# Designing a nanobody against ribosomal silencing factor RsfS

This site on ribosomal silencing factor RsfS, from a Paracoccaceae bacterium, posed a mixed chemical problem. A binder had to cover aromatic and aliphatic side chains on a helix and nearby strands while accommodating the charges and backbone groups around them.

Target sequence: MQEKSQKTLSTIRDCLEDNKAFDIIEIDLKGKTEEADFMLIATGSSKTQISAISQKVMIKLKKEKVLSKIEGIDNCDWVLIDAGDVILNLFKKEVRNFYDLEKFWGSSF

Starting nanobody (VHH): QVQLVESGGGLAKPGGSLRLSCVATGTISSKYRMGWYRQAPGKDRELVAEILSDGGPDYADSVKGRFTISRDDAKNAVYLQMSDLKSEDTAVYYCNIIMIPRGNSLSPPDAYWGQGTRVTVSS

This is the structural model for those sequences.
Amino acid sequence: MQEKSQKTLSTIRDCLEDNKAFDIIEIDLKGKTEEADFMLIATGSSKTQISAISQKVMIKLKKEKVLSKIEGIDNCDWVLIDAGDVILNLFKKEVRNFYDLEKFWGSSF
Amino acid sequence: QVQLVESGGGLAKPGGSLRLSCVATGTISSKYRMGWYRQAPGKDRELVAEILSDGGPDYADSVKGRFTISRDDAKNAVYLQMSDLKSEDTAVYYCNIIMIPRGNSLSPPDAYWGQGTRVTVSS
């Protein structure tokens, strides 16, 4: 039983870990919305690191032929990568704490 | 696109009570959270209390048991009942809404702020 969304999730999670993003949370969206299967939320230590991680994620998704879109790369306080069935939100810590997306979607550890 | 209007601030004595109100107008999505932040002079803005459109309240530790947030869904309003006020509660109180945009629930949420209402607690 193989899902494309599980492979995409693993690709992004591994990229986040390899590049030292922290406080990585996965949220299962199935049953909560039809727009995606998973949301990843992670924290970067600086705008420069967030930019670098975001670019590496986009490169890996392209290599796996996953259609994806990126928002927020100009500012890098908050970058959103829409990989179809998987959505990545990469934040600076203070911005993450304010928006607290886990409260909207019910986080899982 | 969304406007927040606060009211109910003013002067109180220690141990007293005040009730803050905030009404949101404009295009409000079905998935949002409203609440109150406060900022004392020279300090960072801090969360006081918040409530989700489809959930219960959450409070800062410093106000638990003294403050109560409530919601009126028909008016898109939230209220903060402040009891047992202390001098440490003196601040400008800001209403806030964070909401998931209509049409794409996975887009970045929108955040809006009111202009603030002053609460002063002094003997």
């Amino acid at each position: 039983m193989q899902e494309k969304s599980q492979k995409t999730l693993s690709t992004i999670r591994d990229c986040l870990e390899d590049n030292k993003a922290f406080d990585i949370i996965e949220i299962d969206l199935k049953g909560k919305t039809e727009e995606a299967d998973f949301m990843l939320i992670a924290t970067g230590s600086s705008k420069t690191q967030i930019s670098a991680i975001s670019q590496k994620v986009m490169i890996k998704l392209k290599k796996e032929k996953v259609l994806s879109k990126i928002e927020g790369i100009d500012n890098c306080d908050w970058v959103l990568i829409d990989a179809g069935d998987v959505i990545l939100n990469l934040f600076k810590k203070e911005v993450r704490n304010f928006y607290d997306l886990e409260k909207f979607w019910g986080s899982s550890f | 696109q969304v406007q927040l209007v606060e009211s109910g601030g003013g002067l109180a004595k220690p141990g007293g009570s005040l009730r803050l109100s905030c009404v949101a107008t404009g295009t409000i999505s079905s998935k949002y959270r409203m609440g109150w932040y406060r900022q004392a002079p020279g300090k960072d803005r801090e969360l006081v209390a918040e409530i989700l459109s489809d959930g219960g309240p959450d409070y800062a530790d410093s106000v638990k048991g003294r403050f109560t947030i409530s919601r009126d869904d028909a008016k898109n309003a939230v209220y903060l009942q402040m009891s047992d006020l202390k001098s440490e509660d003196t601040a400008v109180y800001y209403c806030n809404i964070i909401m998931i945009p209509r049409g794409n629930s996975l887009s970045p949420p929108d955040a809006y702020w009111g202009q603030g209402t002053r609460v002063t607690v002094s003997s």

All structures, and every verdict on how a change affected binding, came from computation rather than measurement. A script chose the changes and applied them to the baseline, the best design so far. Numbering runs sequentially along each chain, without an antibody scheme, and residues belong to the binder unless marked as the target's.

## Round 1: p.Ser107Gly

Ser107 in CDR3 only grazed target Leu80. With glycine there, the design was a comparable predicted binder, and the baseline stayed. Glycine kept the same marginal contact, suggesting that the hydroxyl contributed little.

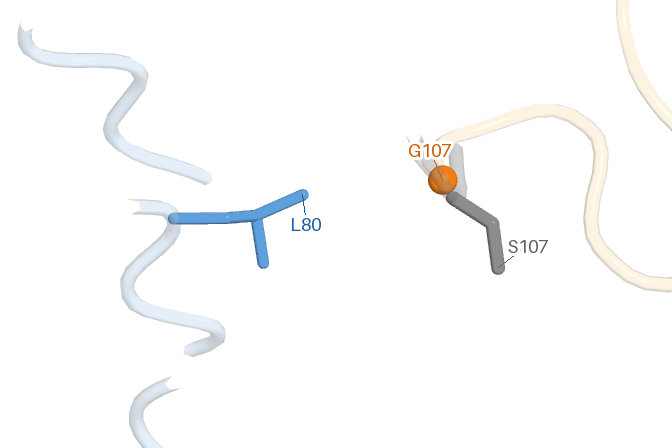
The p.Ser107Gly change beside target Leu80, with the old side chain in gray, the new in orange and target residues in blue. The close-ups each come from a single predicted structure, whose polar contacts are dashed; the text counts only contacts that most of the models share.

## Round 2: p.Pro108Arg

Pro108 in CDR3 rested on target strand residues Trp78 and Leu80. Arginine made a better predicted binder and was carried forward.

It kept both contacts, formed a salt bridge with target Glu71 and hydrogen-bonded to the backbone of target Trp78. Elsewhere, Arg33 gained a bond to the backbone of target Asp100, and Leu106 reached target Thr33. Arginine probably suited this spot because its aliphatic stem could cover nonpolar surface while its tip reached polar partners.

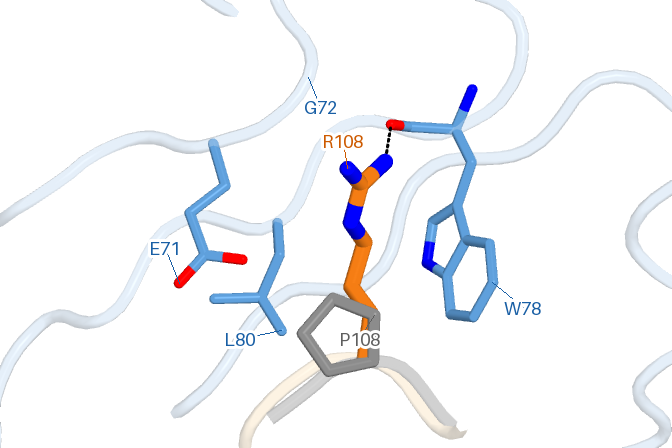
The p.Pro108Arg change with target Glu71, Gly72, Trp78 and Leu80.

## Round 3: p.Ile100Val/p.Ser105Asn/p.Pro109Ser

In CDR3, Ile100 touched target Phe104, Ser105 hydrogen-bonded to target Glu35 and lay against target Trp105, and Pro109 met target Trp78 and Leu101. The combination was a poorer predicted binder and was dropped.

Val100 touched target Phe104 and Trp105, but Asn105 had no lasting contact and Ser109 only faint ones. Leu106 also lost several partners. A loosened CDR3 may have been responsible, though no single change could be blamed.

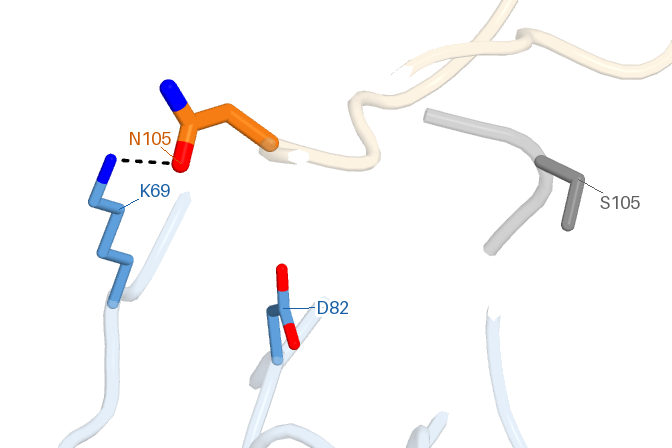
The p.Ser105Asn change with target Lys69 and Asp82, the old binder overlaid on the new pose.

## Round 4: p.Asp54Gly/p.Ile100Phe/p.Asn104Ser

Asp54 in CDR2 had no stable partner, Ile100 lay against target Phe104, and Asn104 in CDR3 brushed target Glu35. The result was a similar predicted binder and was not kept. Each replacement repeated its predecessor's contact pattern, which probably explained the tie.

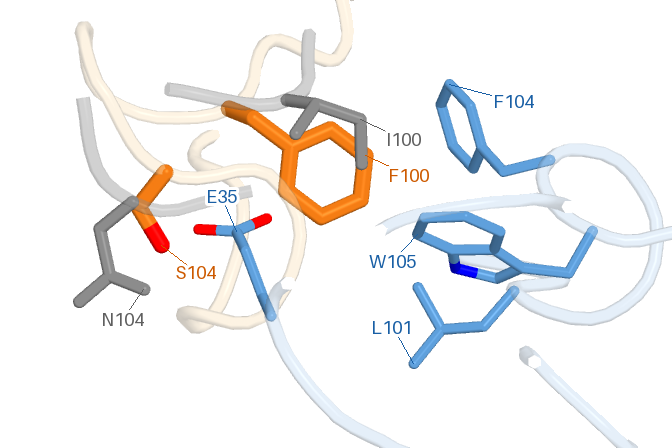
The p.Ile100Phe/p.Asn104Ser changes with target Glu35, Leu101, Phe104 and Trp105.

## Round 5: p.Leu106Val

Leu106 in CDR3 sat among target Leu29, Thr33, Glu35, Ala36, Ile87 and Trp105. Shortening it to valine gave a better predicted binder, which became the baseline.

Val106 touched target Glu35, Met39 and Ile87. The backbones of Val106 and Asn104 now hydrogen-bonded to target Glu35 and Thr33, respectively, while Ser105 lost its bonds to that glutamate. The smaller side chain may have let CDR3 settle more comfortably against the target loop, despite having fewer neighbours.

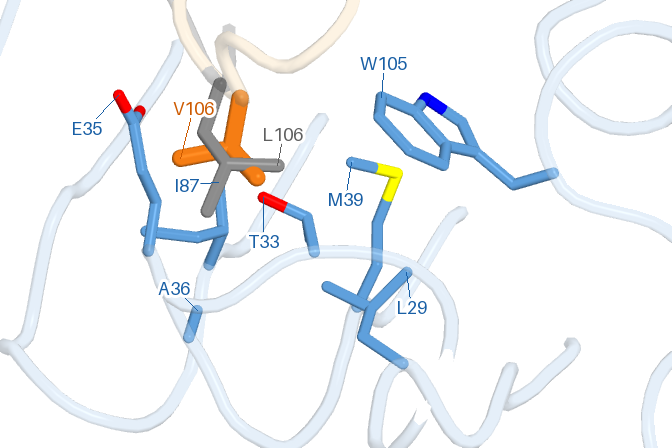
The p.Leu106Val change amid target Leu29, Thr33, Glu35, Ala36, Met39, Ile87 and Trp105.

## Round 6: p.Arg33Lys/p.Leu52Asn/p.Ile100Met

Arg33 in CDR1 hydrogen-bonded to the backbone of target Phe98 and Tyr99 and touched target Phe104. Leu52 in CDR2 skimmed target Lys103 and Phe104, while Ile100 covered target Phe104 and Trp105. This variant was a far poorer predicted binder and was discarded.

Lys33 kept only the bond to target Phe98, Asn52 met target Lys103, and Met100 retained isoleucine's partners. Lys31 also stopped packing against target Phe104. Reduced coverage of that ring was a plausible cause, but this round could not separate the changes.

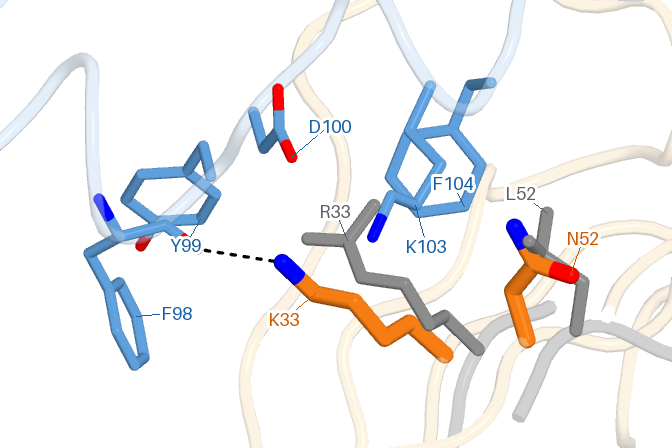
The p.Arg33Lys/p.Leu52Asn changes with target Phe98, Tyr99, Asp100, Lys103 and Phe104.

## Round 7: p.Asn104Leu

Asn104 used its backbone to hydrogen-bond to target Thr33. Leucine produced a far poorer predicted binder, so asparagine stayed. The bond disappeared, and Leu104 merely grazed target Glu35. A hydrophobic side chain with little to bury against may have disfavored the loop's bound shape.

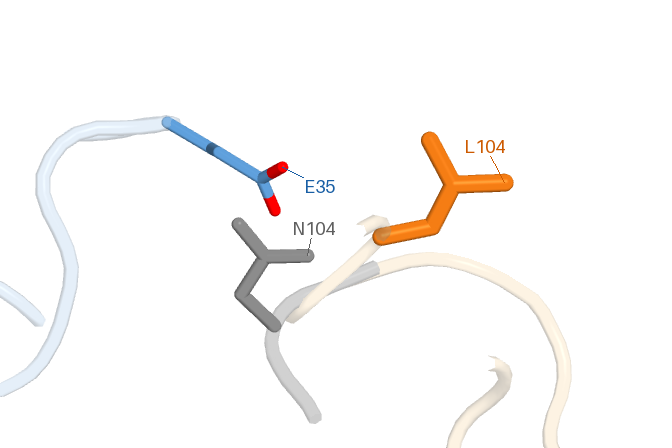
The p.Asn104Leu change near target Glu35, the old binder overlaid on the new pose.

## Round 8: p.Ile98Phe

Ile98 in CDR3 nestled against target Phe98, Tyr99 and Phe104. The phenylalanine variant, a far poorer predicted binder, was set aside. The ring kept those partners, but Asn96 lost target Phe98, and the backbone bonds from Asn104 and Val106 vanished. Extra bulk in this aromatic cluster probably displaced other parts of CDR3.

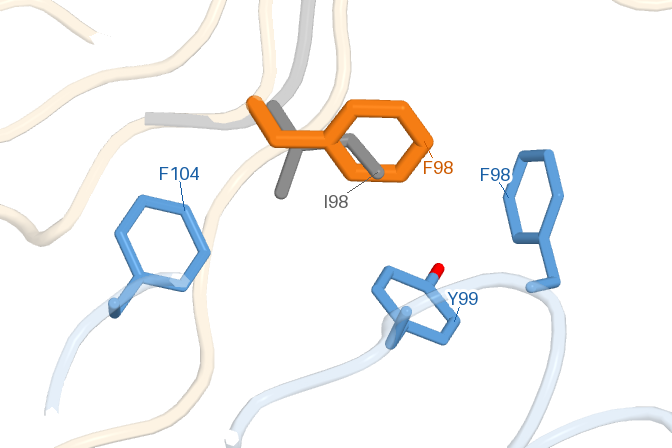
The p.Ile98Phe change against target Phe98, Tyr99 and Phe104.

## Round 9: p.Pro109Tyr

Pro109 lay against target Trp78 and Leu101. Tyrosine made a poorer predicted binder and was not adopted. It kept both partners, added target Tyr99 and Phe104, and hydrogen-bonded to target Trp105, so the contacts did not explain the decline. Proline's restraint on the backbone may have mattered more.

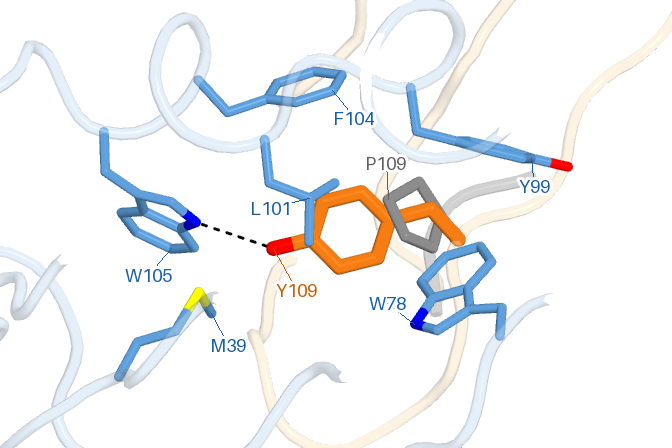
The p.Pro109Tyr change with target Met39, Trp78, Tyr99, Leu101, Phe104 and Trp105.

## Round 10: p.Arg33Lys

Arg33, bonded to the backbone of target Phe98 and Tyr99 and resting on target Phe104, was now changed alone. The design was an equivalent predicted binder, and the baseline stood.

Lys33 lost the bond to target Tyr99 but kept the other contacts, which apparently sufficed. The decline in round 6 therefore seemed to require one or both accompanying changes.

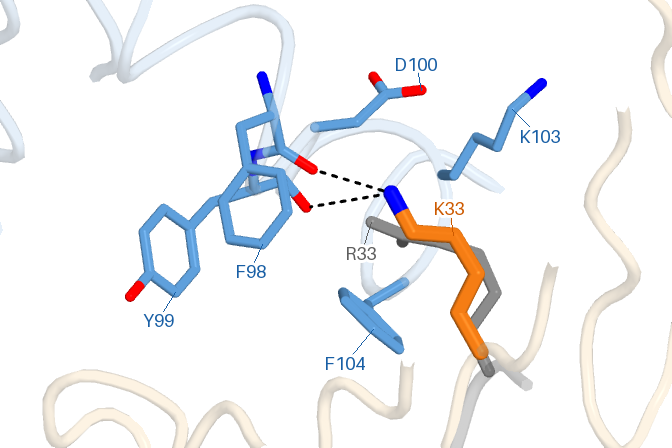
The p.Arg33Lys change with target Phe98, Tyr99, Asp100, Lys103 and Phe104.

## Round 11: p.Arg33Tyr/p.Glu50Arg/p.Asn104Val

Arg33 engaged target Phe98, Tyr99 and Phe104, and Asn104 bonded to target Thr33. Glu50 in CDR2 formed a salt bridge with target Lys103 but sat near the like-charged target Asp100. A far poorer predicted binder resulted and was dropped.

Tyr33 bonded to the backbone of target Asp100 and Phe104, while Arg50 paired with target Asp100 and bonded to the backbone of target Phe98. Val104 had no lasting contact, and both Ile98 and Val106 lost interactions. These CDR3 losses may have outweighed the new bonds, though the responsible change was not isolated.

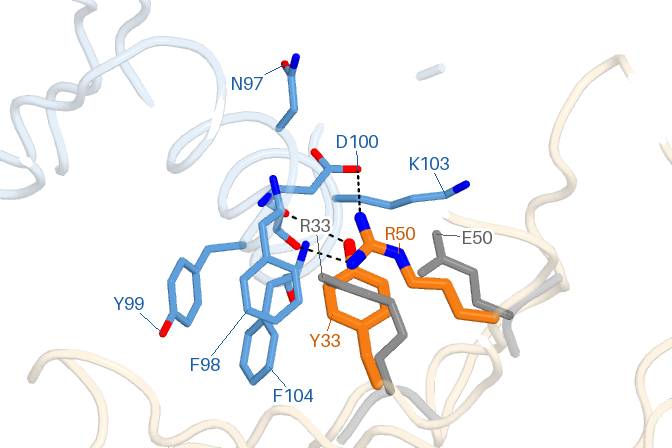
The p.Arg33Tyr/p.Glu50Arg changes with target Asn97, Phe98, Tyr99, Asp100, Lys103 and Phe104.

## Round 12: p.Ile100Trp/p.Asn104Ser/p.Arg108Pro

Ile100 covered target Phe104 and Trp105, and Asn104 bonded to target Thr33. Arg108 lay across target Trp78 and Leu80, bonding to the tryptophan's backbone. Together the changes yielded a far poorer predicted binder, and none was kept.

Trp100 added target Leu101, and Ser104 bonded to target Glu35 instead. Pro108 touched target Glu71, Trp78 and Leu80 but could not donate a hydrogen bond. Undoing round 2 probably contributed, although the other changes could have too.

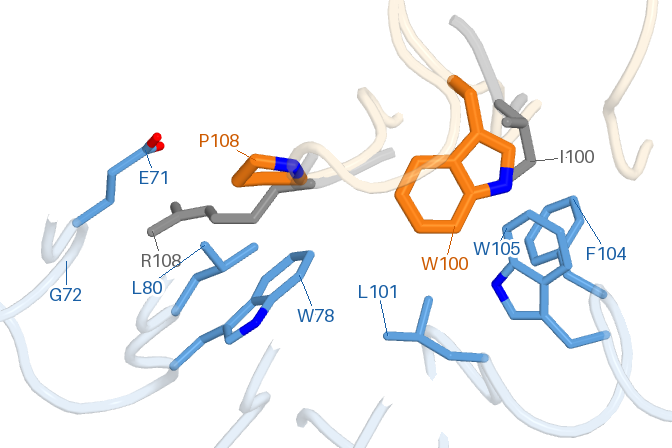
The p.Ile100Trp/p.Arg108Pro changes with target Glu71, Trp78, Leu80, Leu101, Phe104 and Trp105.

## Round 13: p.Arg108Val

Arg108, which spanned target Trp78 and Leu80, was next replaced alone. Valine gave a far poorer predicted binder, leaving arginine in place. Val108 touched only target Trp78, without the backbone bond, and hydrogen bonds shifted from Asn104 and Val106 to Ser105. Like proline, valine presumably lacked the reach and polar tip that suited this position.

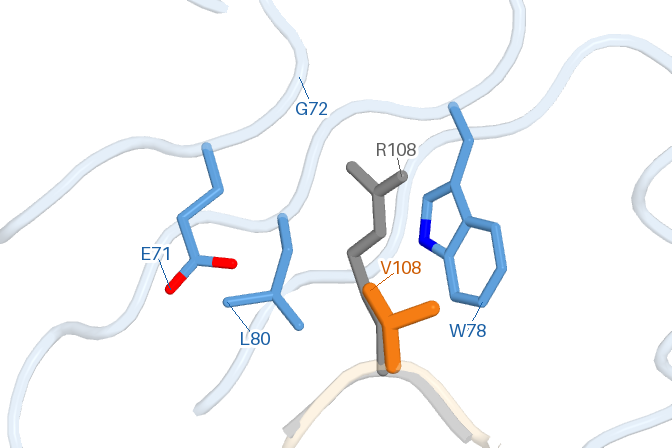
The p.Arg108Val change with target Glu71, Gly72, Trp78 and Leu80.

## Round 14: p.Tyr32Phe

Tyr32 in CDR1 made only glancing contact with target Phe104. Removing its hydroxyl left a comparable predicted binder, and the baseline held. Phe32 was just as peripheral, suggesting that the hydroxyl had little role at the interface.

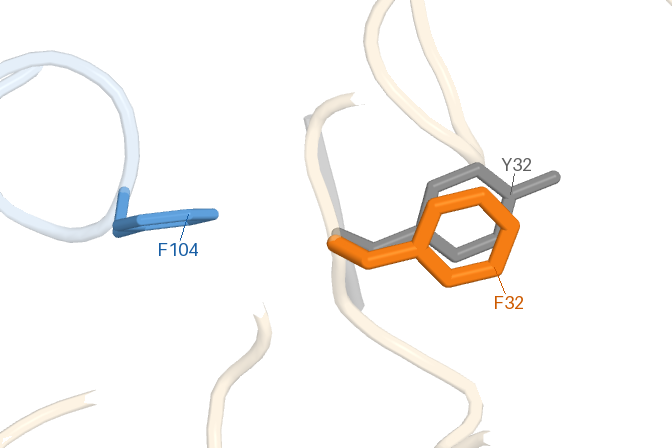
The p.Tyr32Phe change near target Phe104.

## Round 15: p.Arg102Lys

Arg102 in CDR3 formed a salt bridge with target Glu35. The lysine version was about as good a predicted binder and was not retained. Lys102 found no stable partner, and the backbone bonds from Asn104 and Val106 were lost. Ser105 gained a bond to target Thr33 and contact with target Trp105, which may have compensated.

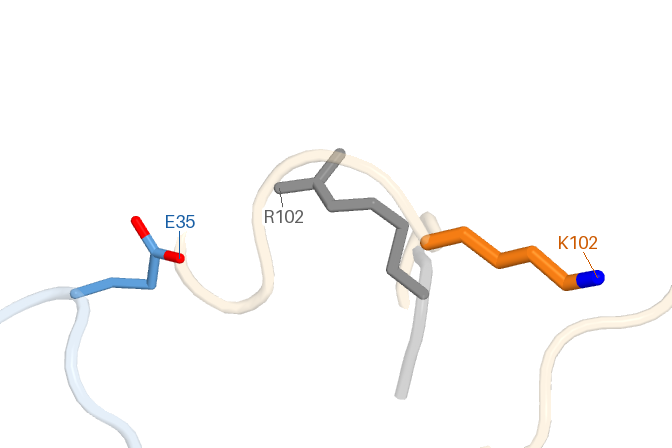
The p.Arg102Lys change near target Glu35.

## Round 16: p.Ile100Leu

Ile100 rested on target Phe104 and Trp105. Leucine made neither a better nor a poorer predicted binder, so isoleucine remained. Leu100 covered the same rings, apparently an adequate substitute, although Lys31 lost its bond to the backbone of target Phe104.

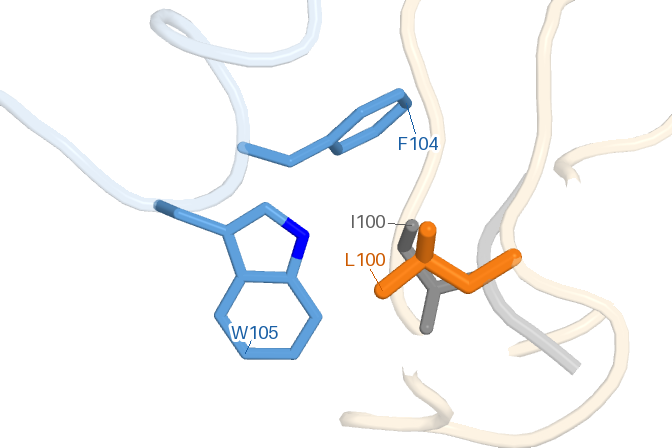
The p.Ile100Leu change against target Phe104 and Trp105.

## Round 17: p.Lys31Tyr

Lys31 in CDR1 lay against target Phe104 and hydrogen-bonded to its backbone. With tyrosine, the design was a similar predicted binder and did not replace the baseline. Tyr31 reproduced both interactions, suggesting that positive charge was unnecessary here.

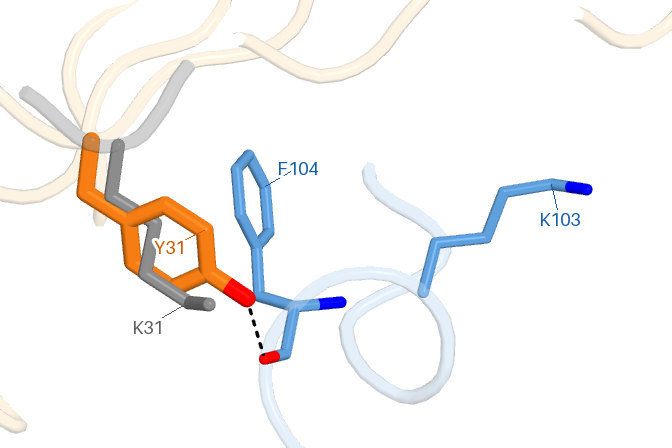
The p.Lys31Tyr change with target Lys103 and Phe104.

## Round 18: p.Ile100Phe/p.Ser105Thr/p.Ser107Gly

Ile100 covered target Phe104 and Trp105, Ser105 lightly touched target Glu35 and Trp105, and Ser107 grazed target Leu80. The combination was a better predicted binder and became the baseline.

Thr105 hydrogen-bonded to target Thr33 and Glu35 and lay against target Trp105, while the backbone bonds from Asn104 and Val106 disappeared. Phe100 kept target Phe104, and Gly107 remained marginal. Threonine's mix of hydroxyl and methyl groups offered a plausible explanation, but it was never tested alone, so the gain belonged to the set.

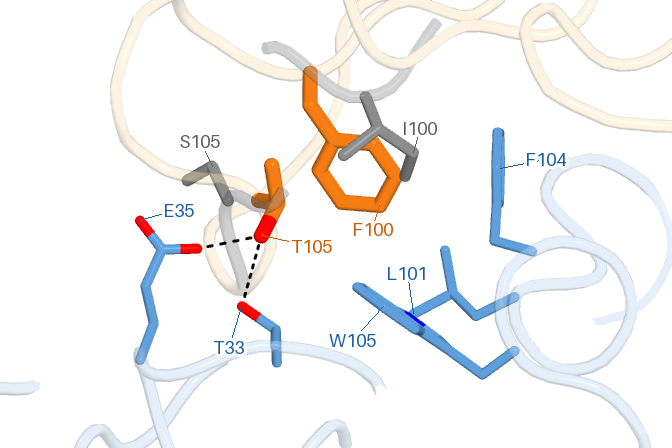
The p.Ile100Phe/p.Ser105Thr changes with target Thr33, Glu35, Leu101, Phe104 and Trp105.

## The final design

The best design came from round 18 and carried p.Ile100Phe/p.Ser105Thr/p.Leu106Val/p.Ser107Gly/p.Pro108Arg. It was a far better predicted binder than the starting nanobody, with a confidently modelled interface.

Final sequence: QVQLVESGGGLAKPGGSLRLSCVATGTISSKYRMGWYRQAPGKDRELVAEILSDGGPDYADSVKGRFTISRDDAKNAVYLQMSDLKSEDTAVYYCNIIMFPRGNTVGRPDAYWGQGTRVTVSS

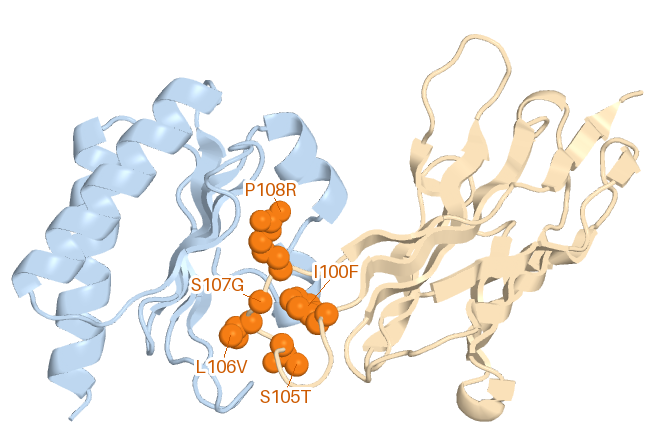
The final complex, with the target in pale blue, the binder in pale orange and side chains that differ from the start as orange spheres.

## What this target wants from a binder

The predictions favored snug nonpolar coverage of the target's aromatic helix by Ile98, Phe100 and Pro109, supported by the unvaried Tyr37, Ala111 and Trp113. Position 100 also accommodated isoleucine or leucine. Around this patch, the models retained hydrogen-bond donors to the target backbone at positions 31 (lysine or tyrosine) and 33 (arginine or lysine), with acidic Glu50 and Asp58 facing target Lys103.

The clearest preferences were for compact valine at 106 and long, polar-tipped arginine at 108. That arginine still lay across target Glu71, Trp78 and Leu80 in the final model, although its salt bridge and hydrogen bond had not persisted. Thr105, beside target Thr33 and Glu35, was favored in company with Phe100 and Gly107.

The predictions argued against phenylalanine at 98, leucine in place of a small polar residue at 104, short nonpolar residues at 108 and tyrosine at 109. Extra contacts alone did not ensure a better predicted binder.